User: The target is a carrier domain-containing protein from Pseudomonas.

Target sequence: MKEQILGIIYNAIENENHSLAQPISLEKGENTALYGVGGVLDSMSLVSIVIDVEQMIEEQLGVKMTLVNDSAMSPKRSPFQSVNTFANYILELNAQVSHGR

Starting minibinder: PSREAFKKLLRRFVKGAAALAVFVAKNIKGGKLPPEGAKLVEEIKGELREYARKLGIEEKEAERIIDKAARGDLSVRKDAEKVAKRLLSQ

Predicted complex (target, then binder):
């Protein structure tokens, strides 16, 4: 499951790269910095990526997720800091959706 | 800015306005966004204002497009594309 989620995130980044002034390099793989400290995304680009990821998760996994919520955006959490933290966040939410049904 | 940089900036404005509208449309519940979602919307509006200013888009026109996007109106993409087409023809 994590590998499929990583692929979804990479696809969303590549789609966003078409409009970025400086495309995000994926040579660091999961350690690619995205949003916040070390990251190059503004809030607009983050939201664009998040929307693409939500759509691809629904299409490929059949699960409707809301990735931006009060917990995700609290000052103490950085779920979008890197590809790895983003993928782990999605895994965490997917486990909660499956359990709390 | 170079013609290529200007085109990229136009593309970012159009994509950003459309993305904002989609985000709001997907996340609004009972006429309201959660507090952190609402904060993110305000940040994106500020970013779109900056892009509009760099592109030379008239402030009132930019605010109309940005406010439409912030309401979750998906037709905003067509509005933004019209502005982009006009600016590229100048």
């Amino acid at each position: 499951m994590k590998e499929q989620i990583l692929g979804i995130i990479y696809n969303a980044i590549e789609n966003e790269n078409h409009s970025l002034a400086q495309p995000i390099s994926l040579e660091k793989g999961e350690n690619t910095a995205l949003y916040g400290v070390g990251g190059v995304l503004d809030s607009m680009s983050l939201v664009s990526i998040v929307i693409d990821v939500e759509q691809m998760i629904e299409e490929q996994l059949g699960v409707k997720m809301t990735l931006v919520n009060d917990s995700a955006m609290s000052p103490k959490r950085s779920p979008f800091q890197s590809v790895n933290t983003f993928a782990n966040y999605i895994l965490e939410l997917n486990a909660q959706v499956s359990h709390g049904r | 800015p170079s013609r290529e940089a200007f085109k990229k900036l136009l593309r970012r404005f159009v994509k950003g306005a459309a993305a904002l509208a989609v985000f709001v449309a997907k996340n609004i519940k009972g006429g309201k966004l959660p507090p952190e979602g609402a904060k993110l919307v305000e940040e994106i509006k500020g970013e779109l204002r900056e892009y509009a200013r760099k592109l030379g888009i008239e402030e009132k026109e930019a605010e109309r497009i940005i406010d439409k996007a912030a309401r979750g109106d998906l037709s905003v993409r067509k509005d933004a594309e019209k502005v982009a087409k006009r600016l590229l023809s100048q």

Expert: Every structure and every effect on binding described here is a computed prediction, not a measurement.

User: How does a candidate with the binder edits Gly37→Ile/Leu48→Phe compare with the starting design in affinity?

Expert: It is predicted to outperform the start and becomes the template, the design on which further edits are made. In binder helix 2, Gly37 has no steady contact, whereas isoleucine rests against the target's Val68 and Asn69. Position 48 meets target Met44 with either side chain. Elsewhere, binder Arg11 gains a hydrogen bond to the backbone of target His18. Added nonpolar contact at 37 may explain the gain, but the paired edits share the credit.

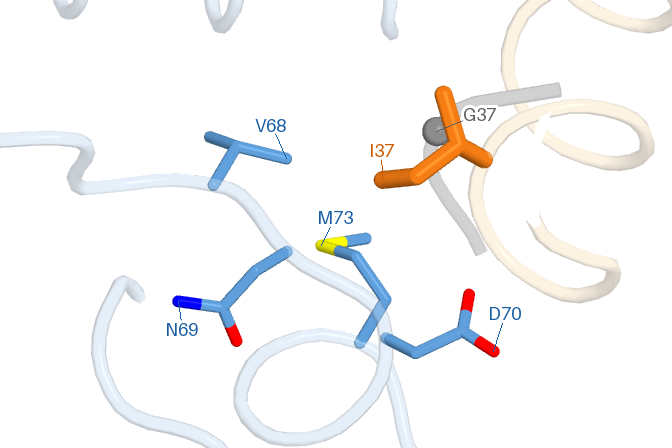
Gly37→Ile is shown near target Val68, Asn69, Asp70 and Met73, with the old side chain gray, the new one orange and target residues blue. These views use one predicted model apiece and draw its polar contacts as dashes; the text follows the consensus of the predictions, so the two can differ.

User: Would Lys15→Tyr/Pro35→His make the binder better?

Expert: Probably not; predicted binding looks unchanged, so the template stays. In helix 1, Lys15 gives up salt bridges to target Glu16 and Asp52, and tyrosine only grazes target Ser19. Position 35, in helix 2, brushes target Asp70 either way. The contacts do not explain why losing those bridges costs so little.

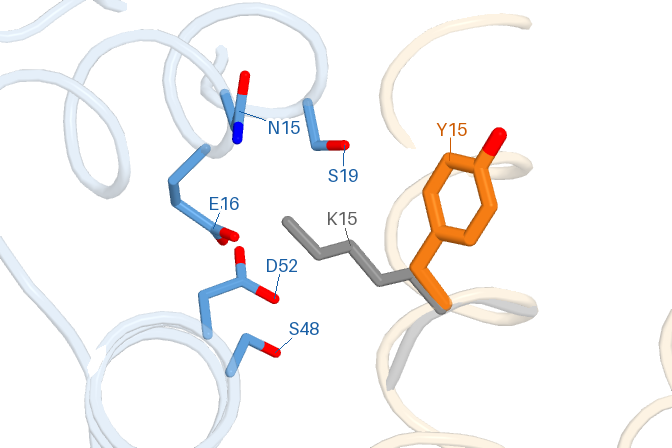
Lys15→Tyr is shown with target Glu16, Ser19 and Asp52.

User: Is binding lower or higher after Lys15→Arg?

Expert: Neither; it is predicted to be essentially the same, and lysine stays. Arginine keeps the positive charge and bridges the same acidic target residues, Glu16 and Asp52.

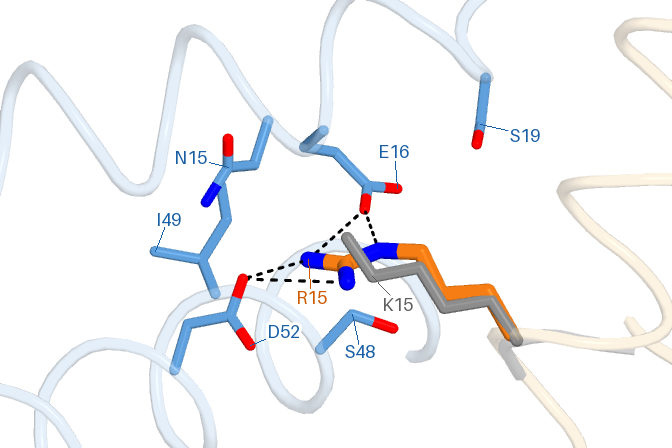
Lys15→Arg appears beside target Glu16 and Asp52.

User: Indicate whether Leu40→Glu raises, lowers or preserves binding.

Expert: It lowers predicted binding sharply and is dropped. Leu40, in helix 2, lies against target Met73. Glutamate keeps that contact and adds a hydrogen bond to target Ser43, but binder Ile37 loses its contact with target Val68. One hydrogen bond probably cannot repay the cost of drawing a charge out of water into largely nonpolar surroundings.

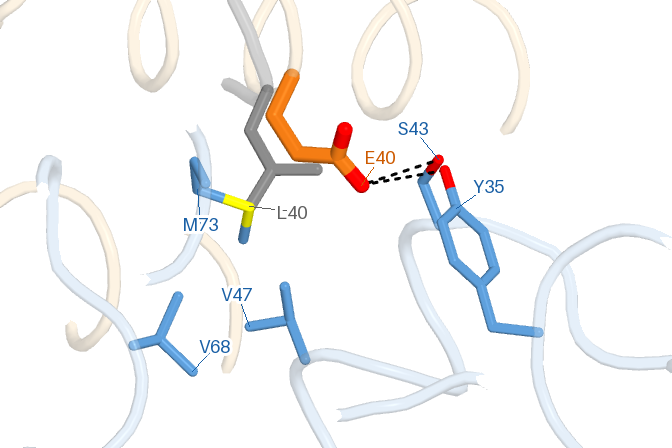
Leu40→Glu is shown among target Ser43, Val47, Val68 and Met73.

User: How does the Gly16→Leu/Pro34→Thr candidate compare with the template?

Expert: It matches the template closely in predicted affinity, and neither edit is kept. In helix 1, Gly16 only skims target Met44 and Ser48, while leucine settles against Met44. In the binder's loop, threonine retains proline's contact with target Asp70 and adds a hydrogen bond. Losses elsewhere, including the salt bridge from binder Arg12 to target Asp42, may offset these gains.

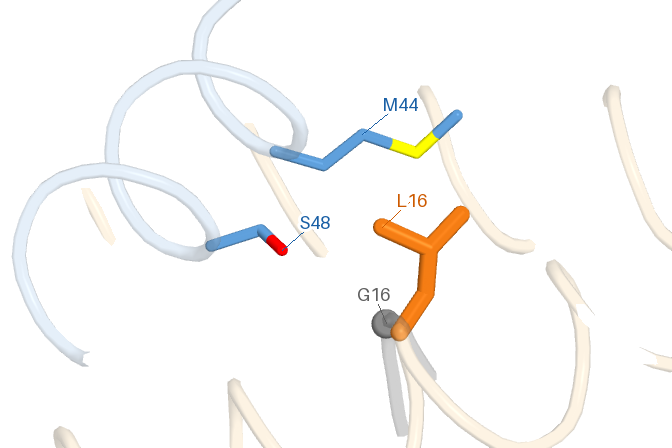
Gly16→Leu is drawn with target Met44 and Ser48.

User: Would Glu43→Pro improve the binder?

Expert: Probably not; it looks far worse in the prediction and is set aside. Binder Glu43 hydrogen-bonds to target Ser43, which proline hardly reaches, and binder Glu36 also loses its contacts with target Asp70. Proline lacks the backbone amide hydrogen that a helix relies on, so it may distort helix 2.

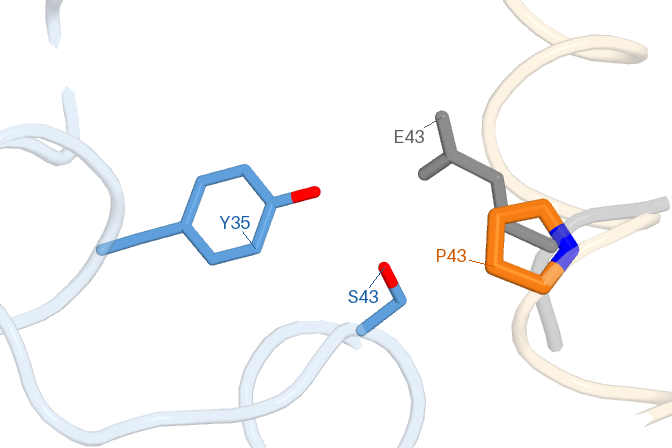
Glu43→Pro appears with target Tyr35 and Ser43.

User: Is binding lower or higher after Lys8→Phe?

Expert: Lower, by prediction, so lysine stays. Lys8, in helix 1, lies against target Ser19, and phenylalanine touches both Ser19 and Leu20. The added contact does not explain the decline; perhaps a flexible, charged side chain suits this spot better than a hydrophobic ring.

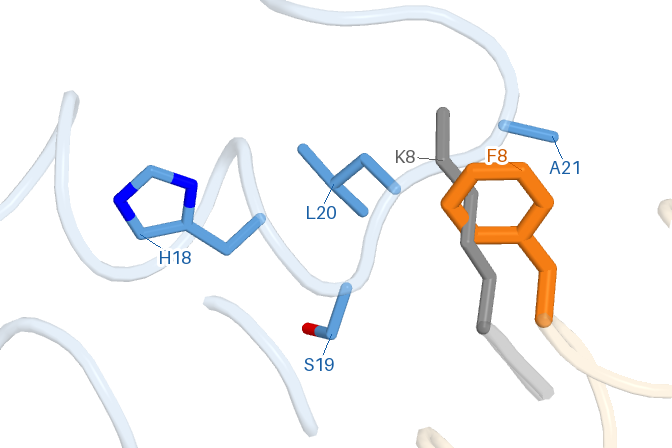
Lys8→Phe is shown beside target His18, Ser19, Leu20 and Ala21.

User: Does Phe48→Met raise, lower or preserve binding?

Expert: It preserves predicted binding, and the template keeps phenylalanine. Methionine makes only slight contact with target Met44, where the ring sits more closely, but binder Arg12 now reaches that residue and binder Leu40 meets target Val47. An aromatic ring seems optional here.

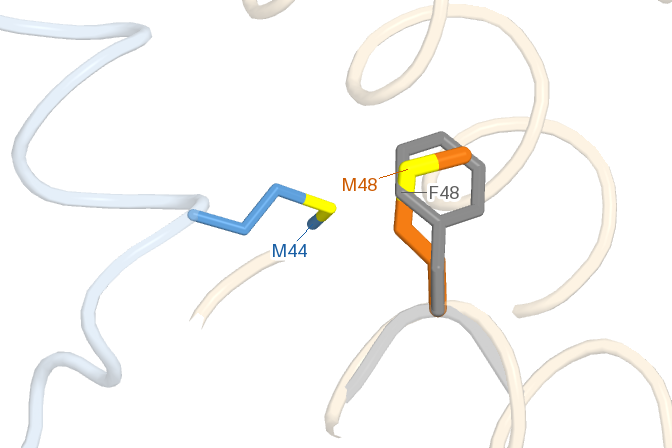
Phe48→Met is drawn next to target Met44.

User: How does the Glu36→Arg candidate compare with the template in affinity?

Expert: It is predicted to outperform it and becomes the new template. Glu36, in helix 2, touches target Asp70 and Met73 and hydrogen-bonds to Asp70 through its own backbone. Arginine keeps all of this and adds a salt bridge to Asp70, a hydrogen bond to that residue's backbone and contact with target Ser74. Replacing a negative charge with a positive one beside an aspartate is the likely benefit.

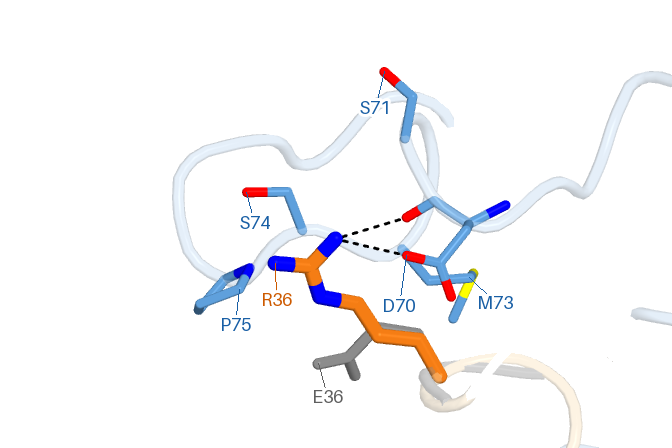
Glu36→Arg is shown with target Asp70, Met73, Ser74 and Pro75.

User: Would Val22→Ile make the binder better?

Expert: Probably not; modelled binding looks unchanged, and valine stays. Both branched side chains reach from helix 1 to target Ile51, so valine appears large enough for this hydrophobic contact.

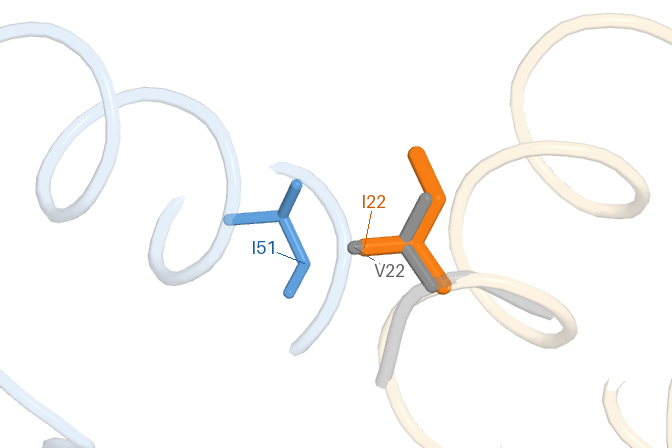
Val22→Ile appears beside target Ile51.

User: Is binding lower or higher after Phe23→Leu?

Expert: Higher in the prediction, so Leu23 joins the template. From helix 1, phenylalanine contacts target Val47, Ile51 and Val68, and leucine keeps only the two valines. However, binder Ala19 now meets target Val47, while binder Lys26 gains contact with target Thr66 and a hydrogen bond to the backbone of target Met65. The smaller side chain may let the helix seat more snugly.

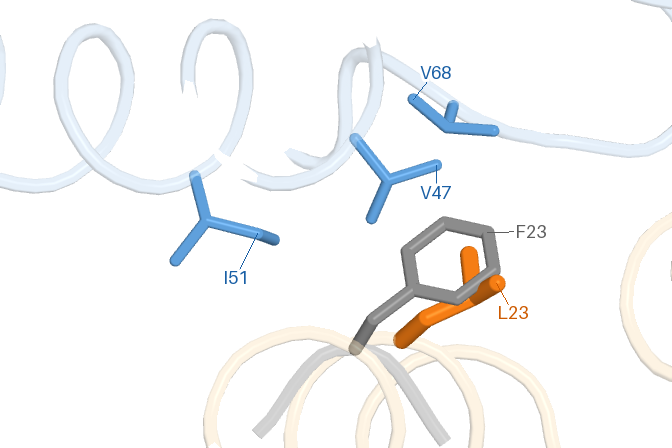
Phe23→Leu is shown among target Val47, Ile51 and Val68.

User: Indicate whether Pro35→Val raises, lowers or preserves binding.

Expert: It is expected to preserve it, and proline stays. Either residue makes only glancing contact with target Asp70, which suggests that this side chain contributes little to the interface.

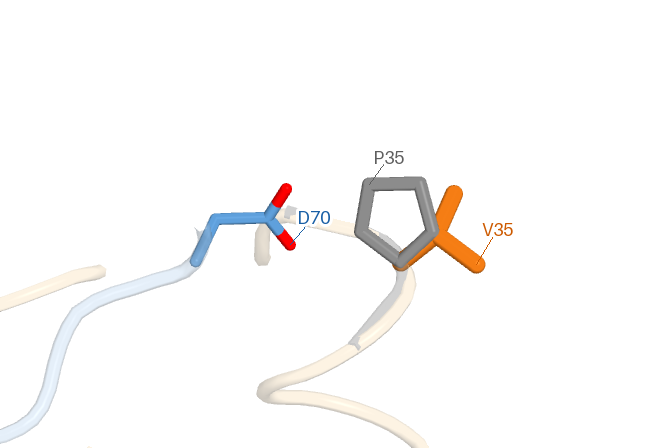
Pro35→Val is drawn with target Asp70.

User: How does the Ala25→Ser candidate compare with the template?

Expert: Its computed affinity is a close match, and the edit is not kept. Neither residue at this helix 1 position holds a steady contact with the target, so the new hydroxyl has no evident partner there.

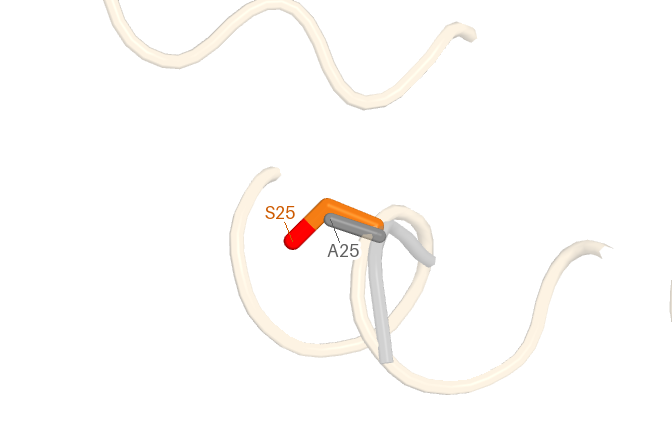
Ala25→Ser is shown with no target residue near enough to draw.

User: Would Tyr51→Thr make the binder better?

Expert: Probably, yes; predicted binding improves, and this candidate becomes the template. Tyr51, in helix 2, hydrogen-bonds to target Asp42 and leans on target Met44, whereas threonine just grazes Met44. Over in helix 1, binder Lys8 gains a hydrogen bond to the backbone of target Leu20, and binder Arg11 settles against target His18 and Ser19 as binder Arg12 leaves Ser19. The local losses do not explain the improvement, but removing the bulky ring may allow a better fit elsewhere.

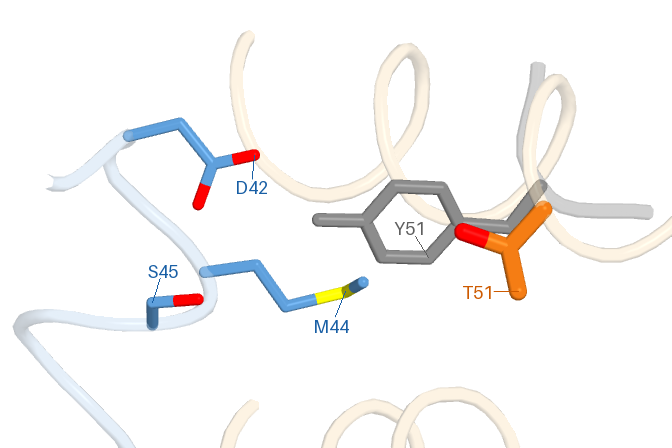
Tyr51→Thr appears with target Asp42, Met44 and Ser45.

User: Is binding lower or higher after Pro35→Glu/Phe48→Leu?

Expert: Neither; the prediction is essentially the same, and the template stands. Position 35 still only brushes target Asp70, and leucine contacts target Met44 as phenylalanine does. Since restoring Leu48 carries no apparent cost, Ile37 may be the more useful half of the first pair, although no candidate isolates it.

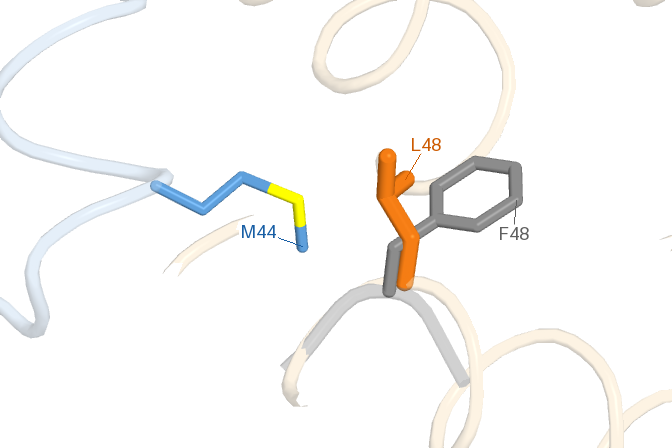
Phe48→Leu is shown beside target Met44.

User: Does Glu43→Ser raise, lower or preserve binding?

Expert: It preserves modelled binding, and glutamate stays. The shorter serine loses the hydrogen bond to target Ser43 and scarcely reaches it. That bond therefore seems dispensable, which points to backbone disruption as the reason proline fares so poorly here.

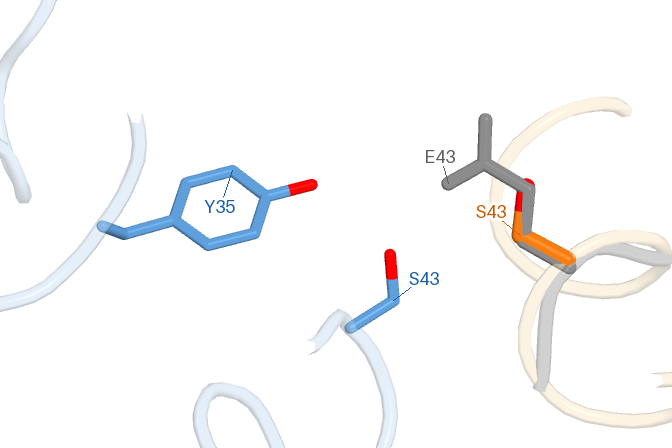
Glu43→Ser is drawn with target Tyr35 and Ser43.

User: How does the Glu47→Arg candidate compare with the template in affinity?

Expert: It is predicted to match it closely and is not adopted. Glu47, in helix 2, sits near the like charge of target Asp42 but hydrogen-bonds to the backbone of target Ser43 and Met44. Arginine still touches Asp42 and Met44 and removes the repulsion, yet loses both bonds and forms no salt bridge. The effects may cancel.

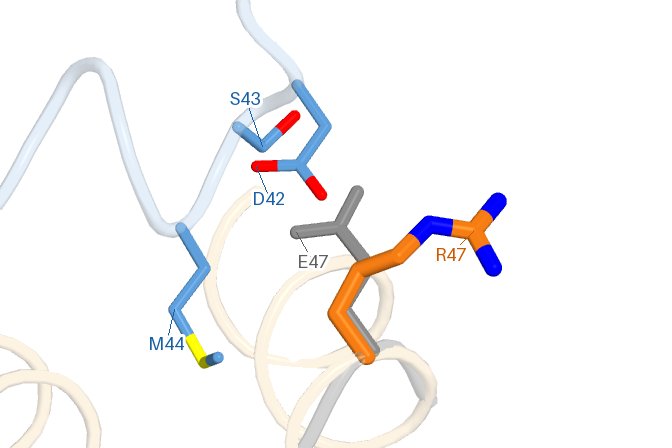
Glu47→Arg appears beside target Asp42, Ser43 and Met44.

User: Would Leu10→Ala improve the binder?

Expert: Probably not; computed binding looks unchanged, so leucine stays. This helix 1 position has no lasting contact with the target before or after the side chain is shortened.

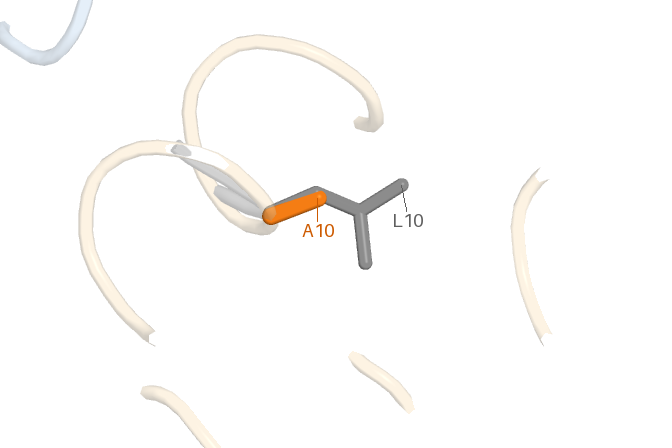
Leu10→Ala is shown without target residues, as none lies close enough.

User: Is binding lower or higher after Gly16→Asp?

Expert: Much lower, by prediction, and glycine stays. Glycine only skims target Met44 and Ser48, while aspartate presses against Met44. Leucine is tolerated here when paired with Pro34→Thr on an earlier template, so a charge against the nonpolar methionine is a likelier problem than size alone.

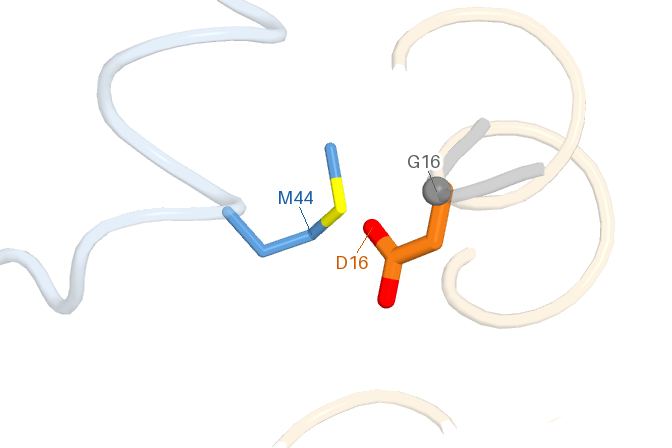
Gly16→Asp is shown with target Met44 and Ser48.

User: Which design is best overall?

Expert: The template carrying Phe23→Leu/Glu36→Arg/Gly37→Ile/Leu48→Phe/Tyr51→Thr. It is predicted to bind far better than the start, and its interface is modelled with confidence.

Final sequence: PSREAFKKLLRRFVKGAAALAVLVAKNIKGGKLPPRIAKLVEEIKGEFRETARKLGIEEKEAERIIDKAARGDLSVRKDAEKVAKRLLSQ

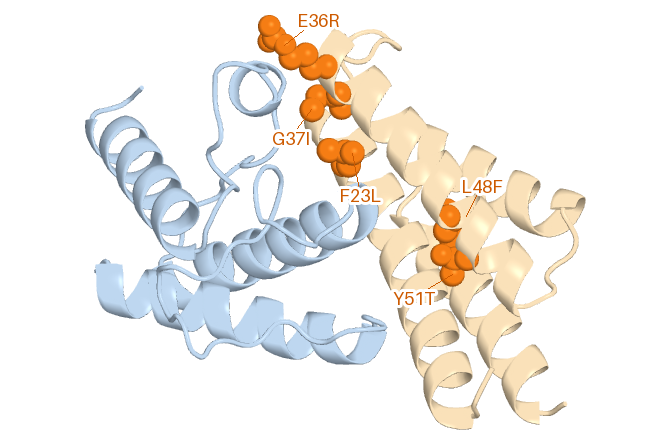
The final complex shows the target in pale blue and the binder in pale orange, with side chains that differ from the start as orange spheres.

User: What does this target want from a binder?

Expert: The predictions favor a nonpolar center spread over two helices. Binder Ala19, Val22, Leu23, Ile37, Leu40, Ile44 and Phe48 together cover the target's Met44, Val47, Ile51, Val68 and Met73. Fit seems to matter more than bulk: leucine is preferred to phenylalanine at binder position 23 and threonine to tyrosine at 51, while 48 accepts leucine, methionine or phenylalanine.

Around that center, they favor arginine at 36, facing target Asp70. Binder Arg12, Lys15 and Lys26 also pair with acidic target residues, though the bridges from Lys15 appear dispensable. Binder positions 10, 25 and 35 are indifferent to the edits tried, and 47 tolerates either charge.

The predictions argue most strongly against acidic side chains at binder positions 16 and 40, beside the target's methionines, and against proline within helix 2 at 43. They also disfavor phenylalanine in place of the binder's Lys8.